The binder covers a largely helical surface of a YtoQ family protein from Bacillaceae, where a tryptophan lies among small and polar side chains, bordered by loops.

Target sequence: MELTVYLAGQIHDDWRNDVKAQAKEKKLPLQFVGPQENHERSDNIGESIMGEQPDNLYRDDAASSINNFRTQVLLHKSDAVIALFGESYKQWNTAMDASAAIQLRKPLILIRPKSLIHPLKELSNQADVTVETIDQALAVLSYIYE

Starting binder, a helical minibinder of 91 residues: GLSPAGREARLAELRQDLSEVQELSYNAAKAIRKLRHQGAEENDAQIRALEGFFQGTLRQIIDVKRKIREVSGSNDNNLDDVAAFIAIELS

This is the structural model for those sequences.
């Protein structure tokens, strides 16, 4: 049984590659999806598809709507969601994706460091499982196959 | 004890943290208002999740401001921050 897992989180490092490598090493039948990781493609997608926009506000709205459409499709197709919270920027997109998963009743694993226990307490209460590491998140998924 | 240079570096770090968490709070509030406008009942679970996240960012703002006061040696109480926190807890 192959499961599709949406990987929500920042896109400034290779953590998704680490997830994929560890899942492959564990021989887990998992497929991974996630946000557009190319910043330039994501920011410019509105103009790329719909042509030049009248100003920055319309440009941002066009890109945002297309990226949100993409996220809705991918979340609806996913069997589970991993949302990784770090201590630096881009936590907003992660919170938005995690909240969307909750609305869609998708099984949600939060990965957050101990330093964020208090500020993320209420989001953790609404998630299905909270862990601190990628290895722990994959162990939760691995348990499905036991 | 921090050296004067260490103290200044720590304050710069904390002020950056404050700026980042204030942006998170603003984005959460904006998204909550938009979702309510689109349909409060249809978006209820997402709104509740984001309200929890928003409350967390307000607590982070208070905590970072406290750390700034501790490092800088200021004992000023900010009644606007306390009033805002109380108003949110009562809403």
């Amino acid at each position: 049984m192959e499961l599709t897992v949406y990987l929500a989180g920042q896109i400034h490092d290779d953590w998704r590659n680490d997830v994929k490598a560890q899942a492959k090493e564990k021989k887990l039948p998992l497929q991974f999806v996630g946000p557009q990781e190319n910043h330039e493609r994501s920011d410019n997608i509105g103009e790329s598809i719909m042509g030049e926009q009248p100003d920055n506000l319309y440009r941002d709205d066009a890109a945002s709507s297309i990226n949100n459409f993409r996220t809705q499709v991918l979340l609806h197709k996913s069997d589970a969601v991993i949302a990784l919270f770090g201590e630096s920027y881009k936590q907003w997109n992660t919170a938005m994706d995690a909240s969307a998963a909750i609305q869609l009743r998708k099984p949600l694993i939060l990965i957050r460091p101990k330093s964020l226990i208090h500020p993320l307490k209420e989001l953790s209460n609404q998630a299905d499982v909270t862990v601190e590491t990628i290895d722990q998140a994959l162990a939760v998924l691995s348990y499905i196959y036991e | 004890g921090l050296s004067p240079a260490g103290r200044e570096a720590r304050l710069a770090e904390l002020r950056q943290d404050l700026s980042e968490v204030q942006e998170l709070s603003y984005n959460a509030a904006k998204a909550i208002r938009k979702l309510r406008h689109q349909g409060a009942e249809e978006n209820d679970a997402q709104i509740r999740a984001l309200e929890g996240f928003f409350q967390g960012t307000l607590r982070q703002i208070i905590d970072v401001k406290r750390k700034i006061r501790e490092v800088s040696g200021s004992n000023d109480n900010n009644l606007d921050d306390v009033a805002a926190f109380i108003a949110i807890e009562l809403s």

At the start, binder L24, N27 and A31 in helix 1 surround target W92, together with L50 and F53 in helix 2. Helix 2 also reaches target S99, Q103, P119 and Q126. Nothing here is measured in a lab: structures and outcomes alike are computed. Each design is made from the best design so far and compared with it.

## Design 1

Q: Do E20K, A28Y, N43S and A45T together do anything to binding?

A: Yes, they are predicted to weaken it greatly. Beforehand, binder A45 rests against target Q103 and makes a backbone hydrogen bond to it, while E20, A28 and N43 only graze target Y89, W92 and Q103, respectively. The variant cannot be placed reliably, and no single replacement can be blamed. None is kept.

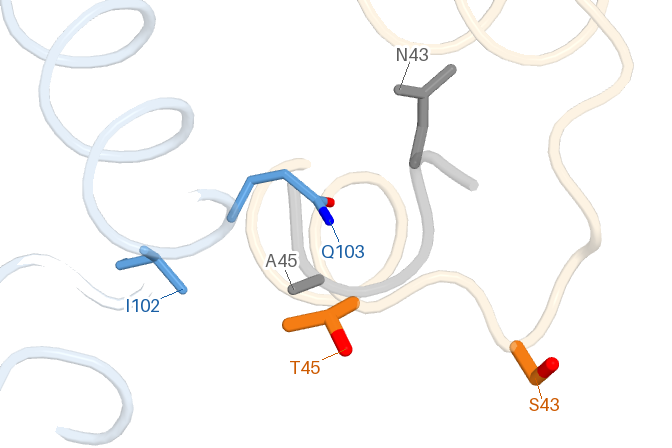
A45T and N43S laid onto the earlier design's pose near target I102 and Q103, with old side chains gray, new ones orange and target residues blue. In every panel, a dashed line is a polar contact in that particular model; the description keeps to bonds found in a majority of the models.

## Design 2

Q: Would I regret ordering N27S?

A: Probably, as predicted binding gets far worse. Binder N27 in helix 1 lies against target W92, and with serine no convincing complex emerges. The shorter side chain may fail to cover the ring. N27 stays.

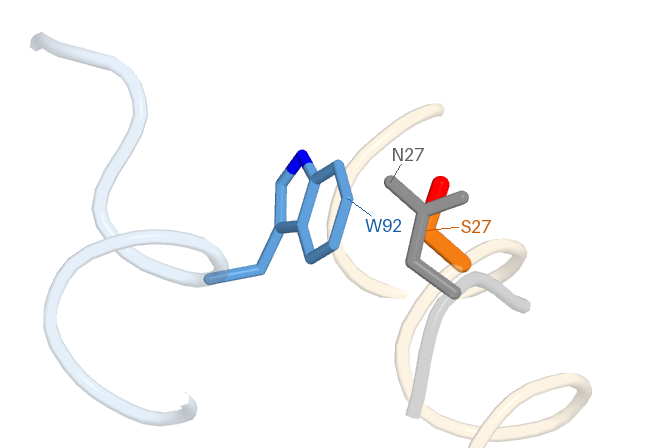
N27S beside target W92.

## Design 3

Q: Does A28M help, hurt or make no difference?

A: It hurts badly in the prediction. Binder A28 in helix 1 just brushes target W92, whereas the methionine variant has no dependable placement. A light contact need not mean spare room, and a long side chain may crowd the tryptophan. Alanine is retained.

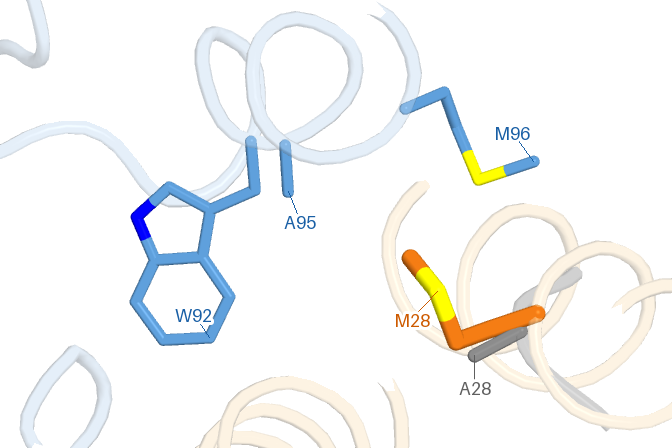
A28M with target W92, A95 and M96.

## Design 4

Q: Do E20M and A45V favor or disfavor binding?

A: They are expected to disfavor it strongly and are dropped. Binder E20 originally skims target Y89, and A45 sits against target Q103. The new contacts are uncertain. Branched valine may fit helix 2 less well than alanine, but the lost charge at position 20 could also matter.

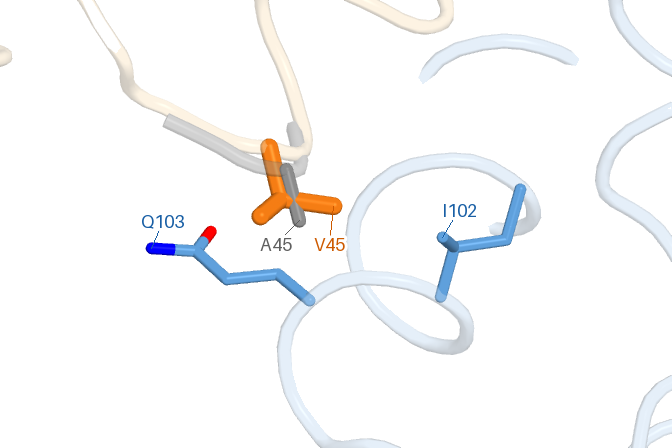
A45V near target I102 and Q103.

## Design 5

Q: Weaker or stronger: the binder with R48K and F53D?

A: Much weaker, as modelled. In helix 2, binder R48 makes a backbone hydrogen bond to target Q126, and F53 nestles against target W92, A95 and L120. The variant finds no clear binding position. Putting a charge into that nonpolar patch seems the likelier cause, though neither replacement is tested alone. Both are discarded.

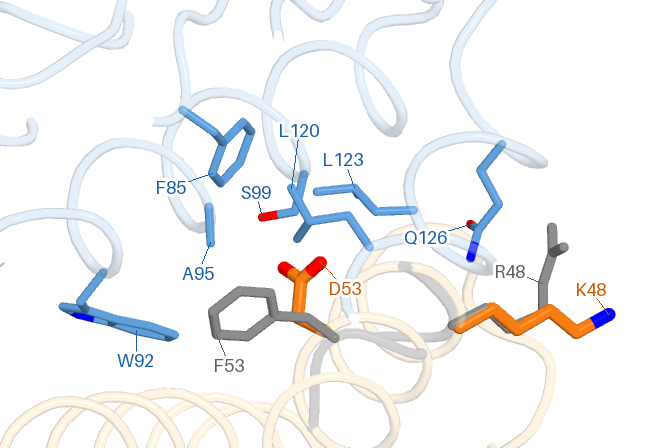
F53D and R48K laid onto the earlier design's pose, with target residues including W92, A95, L120 and Q126.

## Design 6

Q: How does L24Q rate as a modification?

A: Most likely very harmful, by the prediction. Binder L24 in helix 1 presses on target W92, and where glutamine would sit is unresolved. Its amide may give up nonpolar contact without finding a hydrogen bond in return. L24 stays.

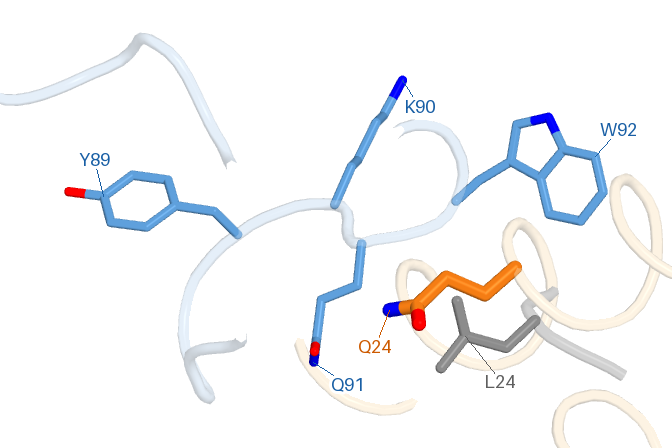
L24Q beside target Y89, K90, Q91 and W92.

## Design 7

Q: Do A45P, A49V, G52D and A84E affect binding at all?

A: Yes, computed binding falls sharply. Binder A45 and A49 originally meet target Q103 and S99, G52 grazes target E122, and A84 in helix 3 has no lasting contact. No trustworthy complex results. Proline could distort helix 2, or aspartate could repel target E122. The set is dropped.

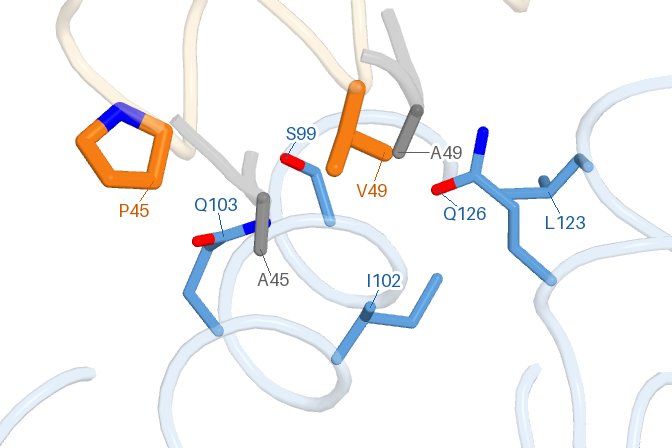
A49V and A45P with target S99, I102, Q103, L123 and Q126.

## Design 8

Q: Is Q46H a replacement I'd regret?

A: Probably, since binding is predicted to be much poorer. Binder Q46 in helix 2 lies against target S99 and Q103, with a hydrogen bond to the first and a backbone one to the second. Histidine leaves the binder's position in doubt, perhaps because its rigid ring cannot reproduce glutamine's reach. Q46 remains.

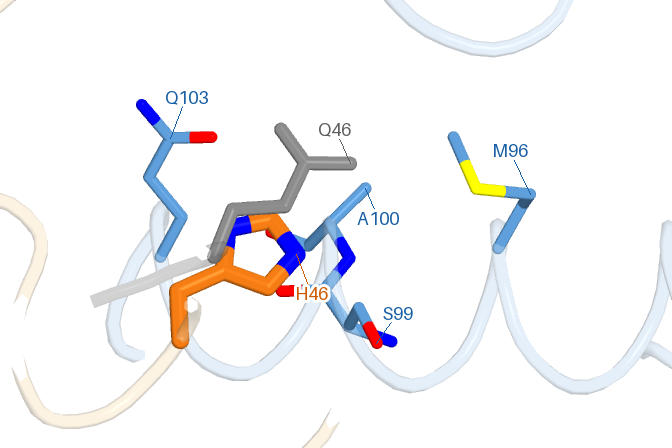
Q46H among target M96, S99, A100 and Q103.

## Design 9

Q: Does E20D help, hurt or leave things level?

A: It helps predicted binding greatly. Binder E20 in helix 1 hardly reaches target Y89, whereas D20 settles against target K90. The charge is unchanged, so the shorter side chain presumably positions it better beside the lysine. This becomes the best design so far.

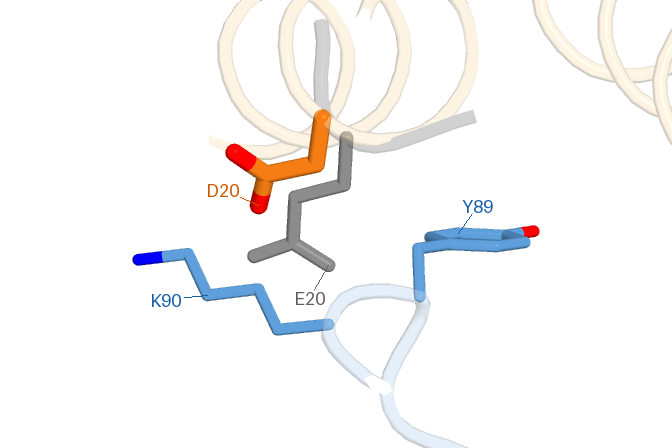
E20D near target Y89 and K90.

## Design 10

Q: Is binding favored or disfavored by G52D with Q60M?

A: Heavily disfavored, in the model. In helix 2, binder G52 lies at the fringe of target E122, and Q60 contacts target Y89 and P119. The variant's arrangement is unclear. Repulsion between acids is plausible, as is a cost for losing the amide. Neither replacement is kept.

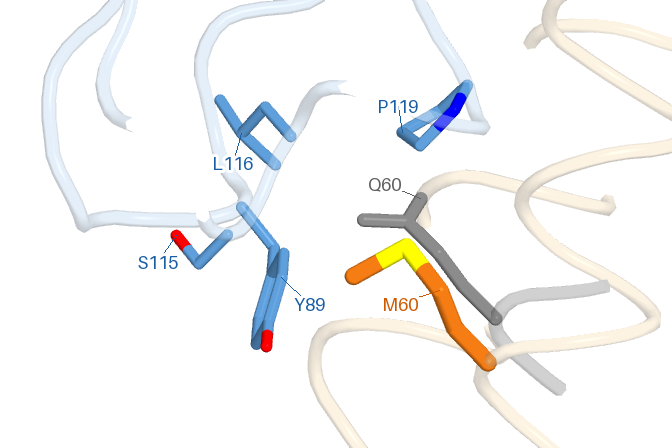
Q60M with target Y89, S115, L116 and P119.

## Design 11

Q: Weaker or stronger with N27H and A49V?

A: Far weaker, by prediction. Binder N27 leans on target W92 and binder A49 on target S99, but their successors cannot be located with confidence. Both add bulk at existing contacts, so either might disturb the fit. The pair is set aside.

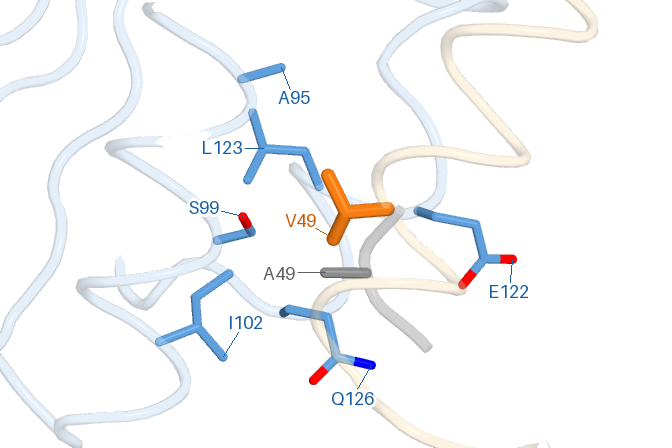
A49V facing target residues including S99, I102, L123 and Q126.

## Design 12

Q: How do V21F, N27R, L50I and G52Y rate together?

A: Most likely very damaging to predicted binding. Beforehand, binder V21 touches target Y89, N27 and L50 flank target W92, L50 also meets target S99, and G52 skims target E122. No reliable structure follows. Three larger side chains and a shifted branch may overcrowd the interface. None carries forward.

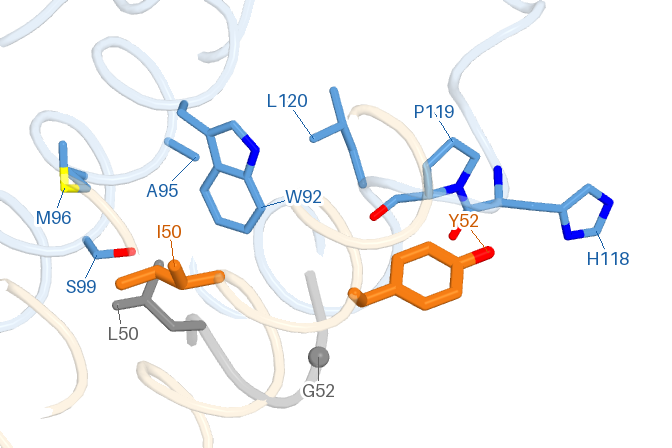
L50I and G52Y with target residues including W92, S99, H118 and P119.

## Design 13

Q: Do L24N and R59D change binding?

A: Yes, they are predicted to strengthen it. Binder L24 rests on target Y89 and W92, whereas N24 hydrogen-bonds to their backbone. Being shorter than the glutamine tried earlier, asparagine may place its amide better. In helix 2, binder R59 has no stable partner, but D59 touches and hydrogen-bonds to target H118.

Elsewhere, binder D20 turns its contact with target K90 into a salt bridge, F53 gains target Q91, and Q46 loses target A100. The credit cannot be divided, and both replacements enter the best design so far.

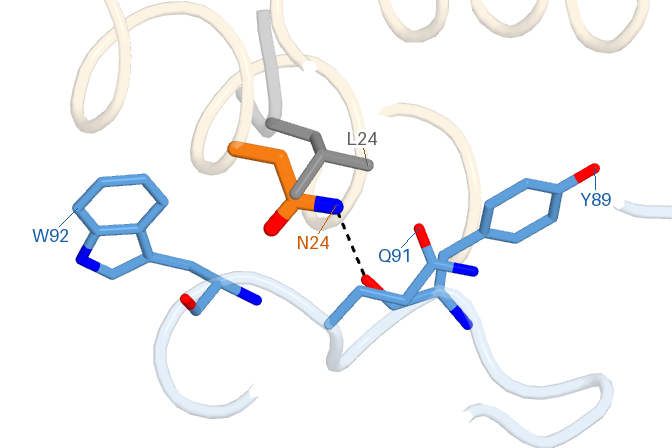
L24N beside target Y89, Q91 and W92.

## Design 14

Q: Would I regret ordering D17E, V21I, A49I and V64N?

A: Probably, because modelled binding drops steeply. Binder D17, V21 and V64 all gather around target Y89, while A49 lightly touches a patch including target S99 and I102. The new contacts cannot be established. Reshaping the tyrosine's surroundings or overfilling position 49 could be responsible. All four are dropped.

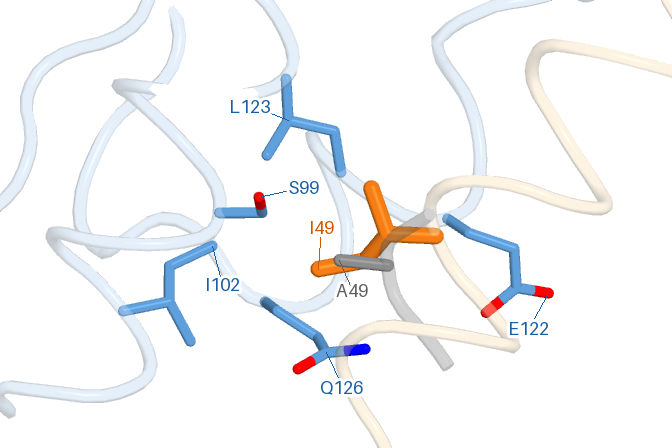
A49I facing target S99, I102, E122, L123 and Q126.

## Design 15

Q: Is Q60W helpful, harmful or neutral?

A: Very harmful, as computed. Binder W60 in helix 2 keeps glutamine's contacts with target Y89 and P119 and adds L116. Meanwhile, binder D20 still touches target K90 but loses the salt bridge. The large ring may shift the fit, although the contacts do not fully explain so large a drop. Q60 stays.

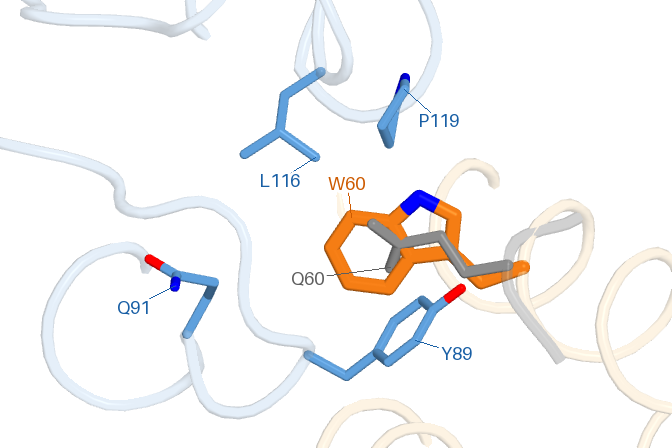
Q60W with target Y89, Q91, L116 and P119.

## Design 16

Q: Do N24D, N27Q, A45L and A49V favor or disfavor binding?

A: They are predicted to disfavor it. Binder D24 contacts target K90, Q91 and W92 and hydrogen-bonds to their backbone, giving up the bond to Y89. Binder Q27 stays on target W92. Binder L45 trades a backbone hydrogen bond to target Q126 for packing against I102 and Q126, and V49 presses more closely on the patch alanine brushed.

However, binder D20 loses its salt bridge, L50 leaves target W92, and F53 leaves target L123. These losses may outweigh the added contacts. The set is not kept.

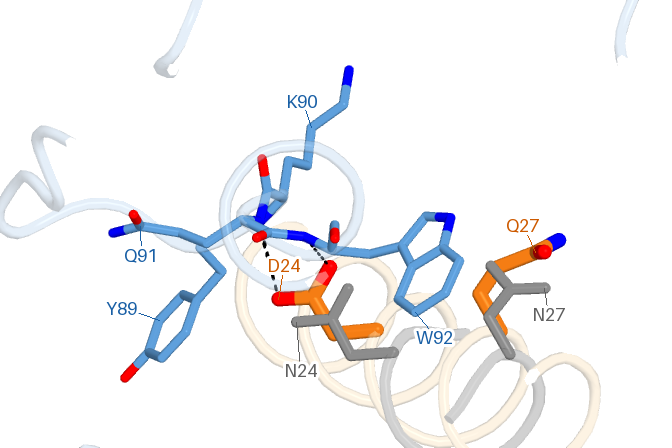
N24D and N27Q near target Y89, K90, Q91 and W92.

## Design 17

Q: Weaker or stronger: the binder with A31V?

A: Neither, as predicted binding is about the same. Binder V31 in helix 1 keeps alanine's contact with target W92 and also reaches M96. There seems to be room for valine but little reward, so A31 remains.

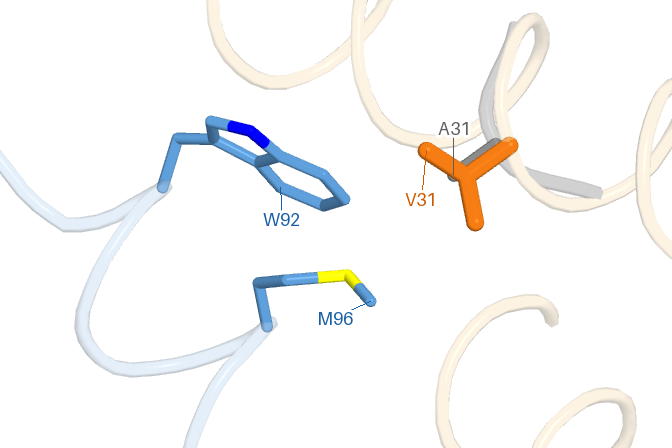
A31V beside target W92 and M96.

## Design 18

Q: How do N27L, R48E, Q55H and D59Y rate as a set?

A: Most likely beneficial, according to the prediction. Binder L27 keeps asparagine's contact with target W92, offering the ring a nonpolar surface. In helix 2, E48 gives up arginine's salt bridge with target E122 and lies against target Q126, with a backbone hydrogen bond. Binder H55 hydrogen-bonds to target E122, where Q55 had no regular partner. Binder Y59 exchanges aspartate's hydrogen bond to target H118 for packing across H118 and P119.

Binder A49 also gains a backbone hydrogen bond to target Q126, while F53 loses target L120 and L123. No replacement can be credited alone, and all four are kept.

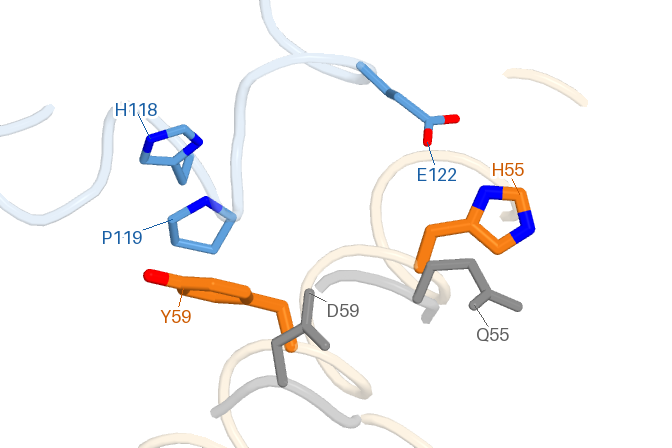
D59Y and Q55H with target H118, P119 and E122.

## What the predictions favor

Design 18 is the best overall, with a confidently modelled interface and far better predicted binding than the start. It carries E20D, L24N, N27L, R48E, Q55H and R59Y.

Final sequence: GLSPAGREARLAELRQDLSDVQENSYLAAKAIRKLRHQGAEENDAQIEALEGFFHGTLYQIIDVKRKIREVSGSNDNNLDDVAAFIAIELS

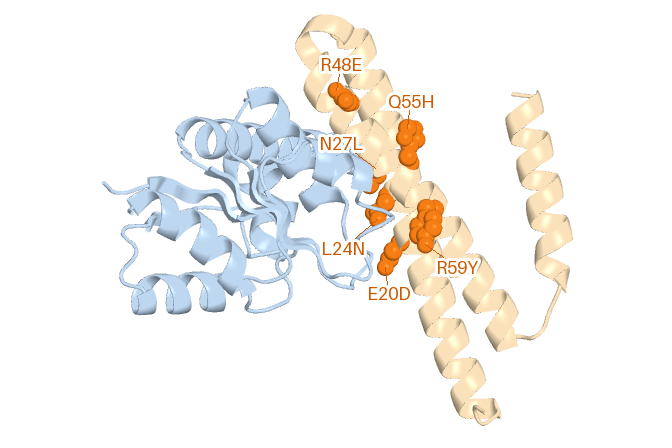
The whole final complex, with the target pale blue, the binder pale orange and side chains that differ from the start as orange spheres.

The predictions favor a nonpolar cradle for target W92, built from binder L27, A31, L50 and F53. Beside it, binder D17, V21, Q60 and V64 surround target Y89. Short polar side chains suit that loop: binder D20, the only improvement shown in isolation, pairs with target K90, and N24 bonds to the target backbone.

Along helix 2, they favor glutamine at 46 for target S99 and Q103, with alanines at 45 and 49. Binder E48, H55 and Y59 offer polar partners to target Q126 and E122 and a ring to target H118 and P119, though their support comes only as part of a set.

On the binder, the predictions argue against glutamine at 24, serine at 27, methionine at 28, histidine at 46 and tryptophan at 60. Less directly, they discourage acids at 52 or 53 and larger side chains at 45 or 49. Extra contacts alone do not ensure better predicted binding, especially when they displace existing ones.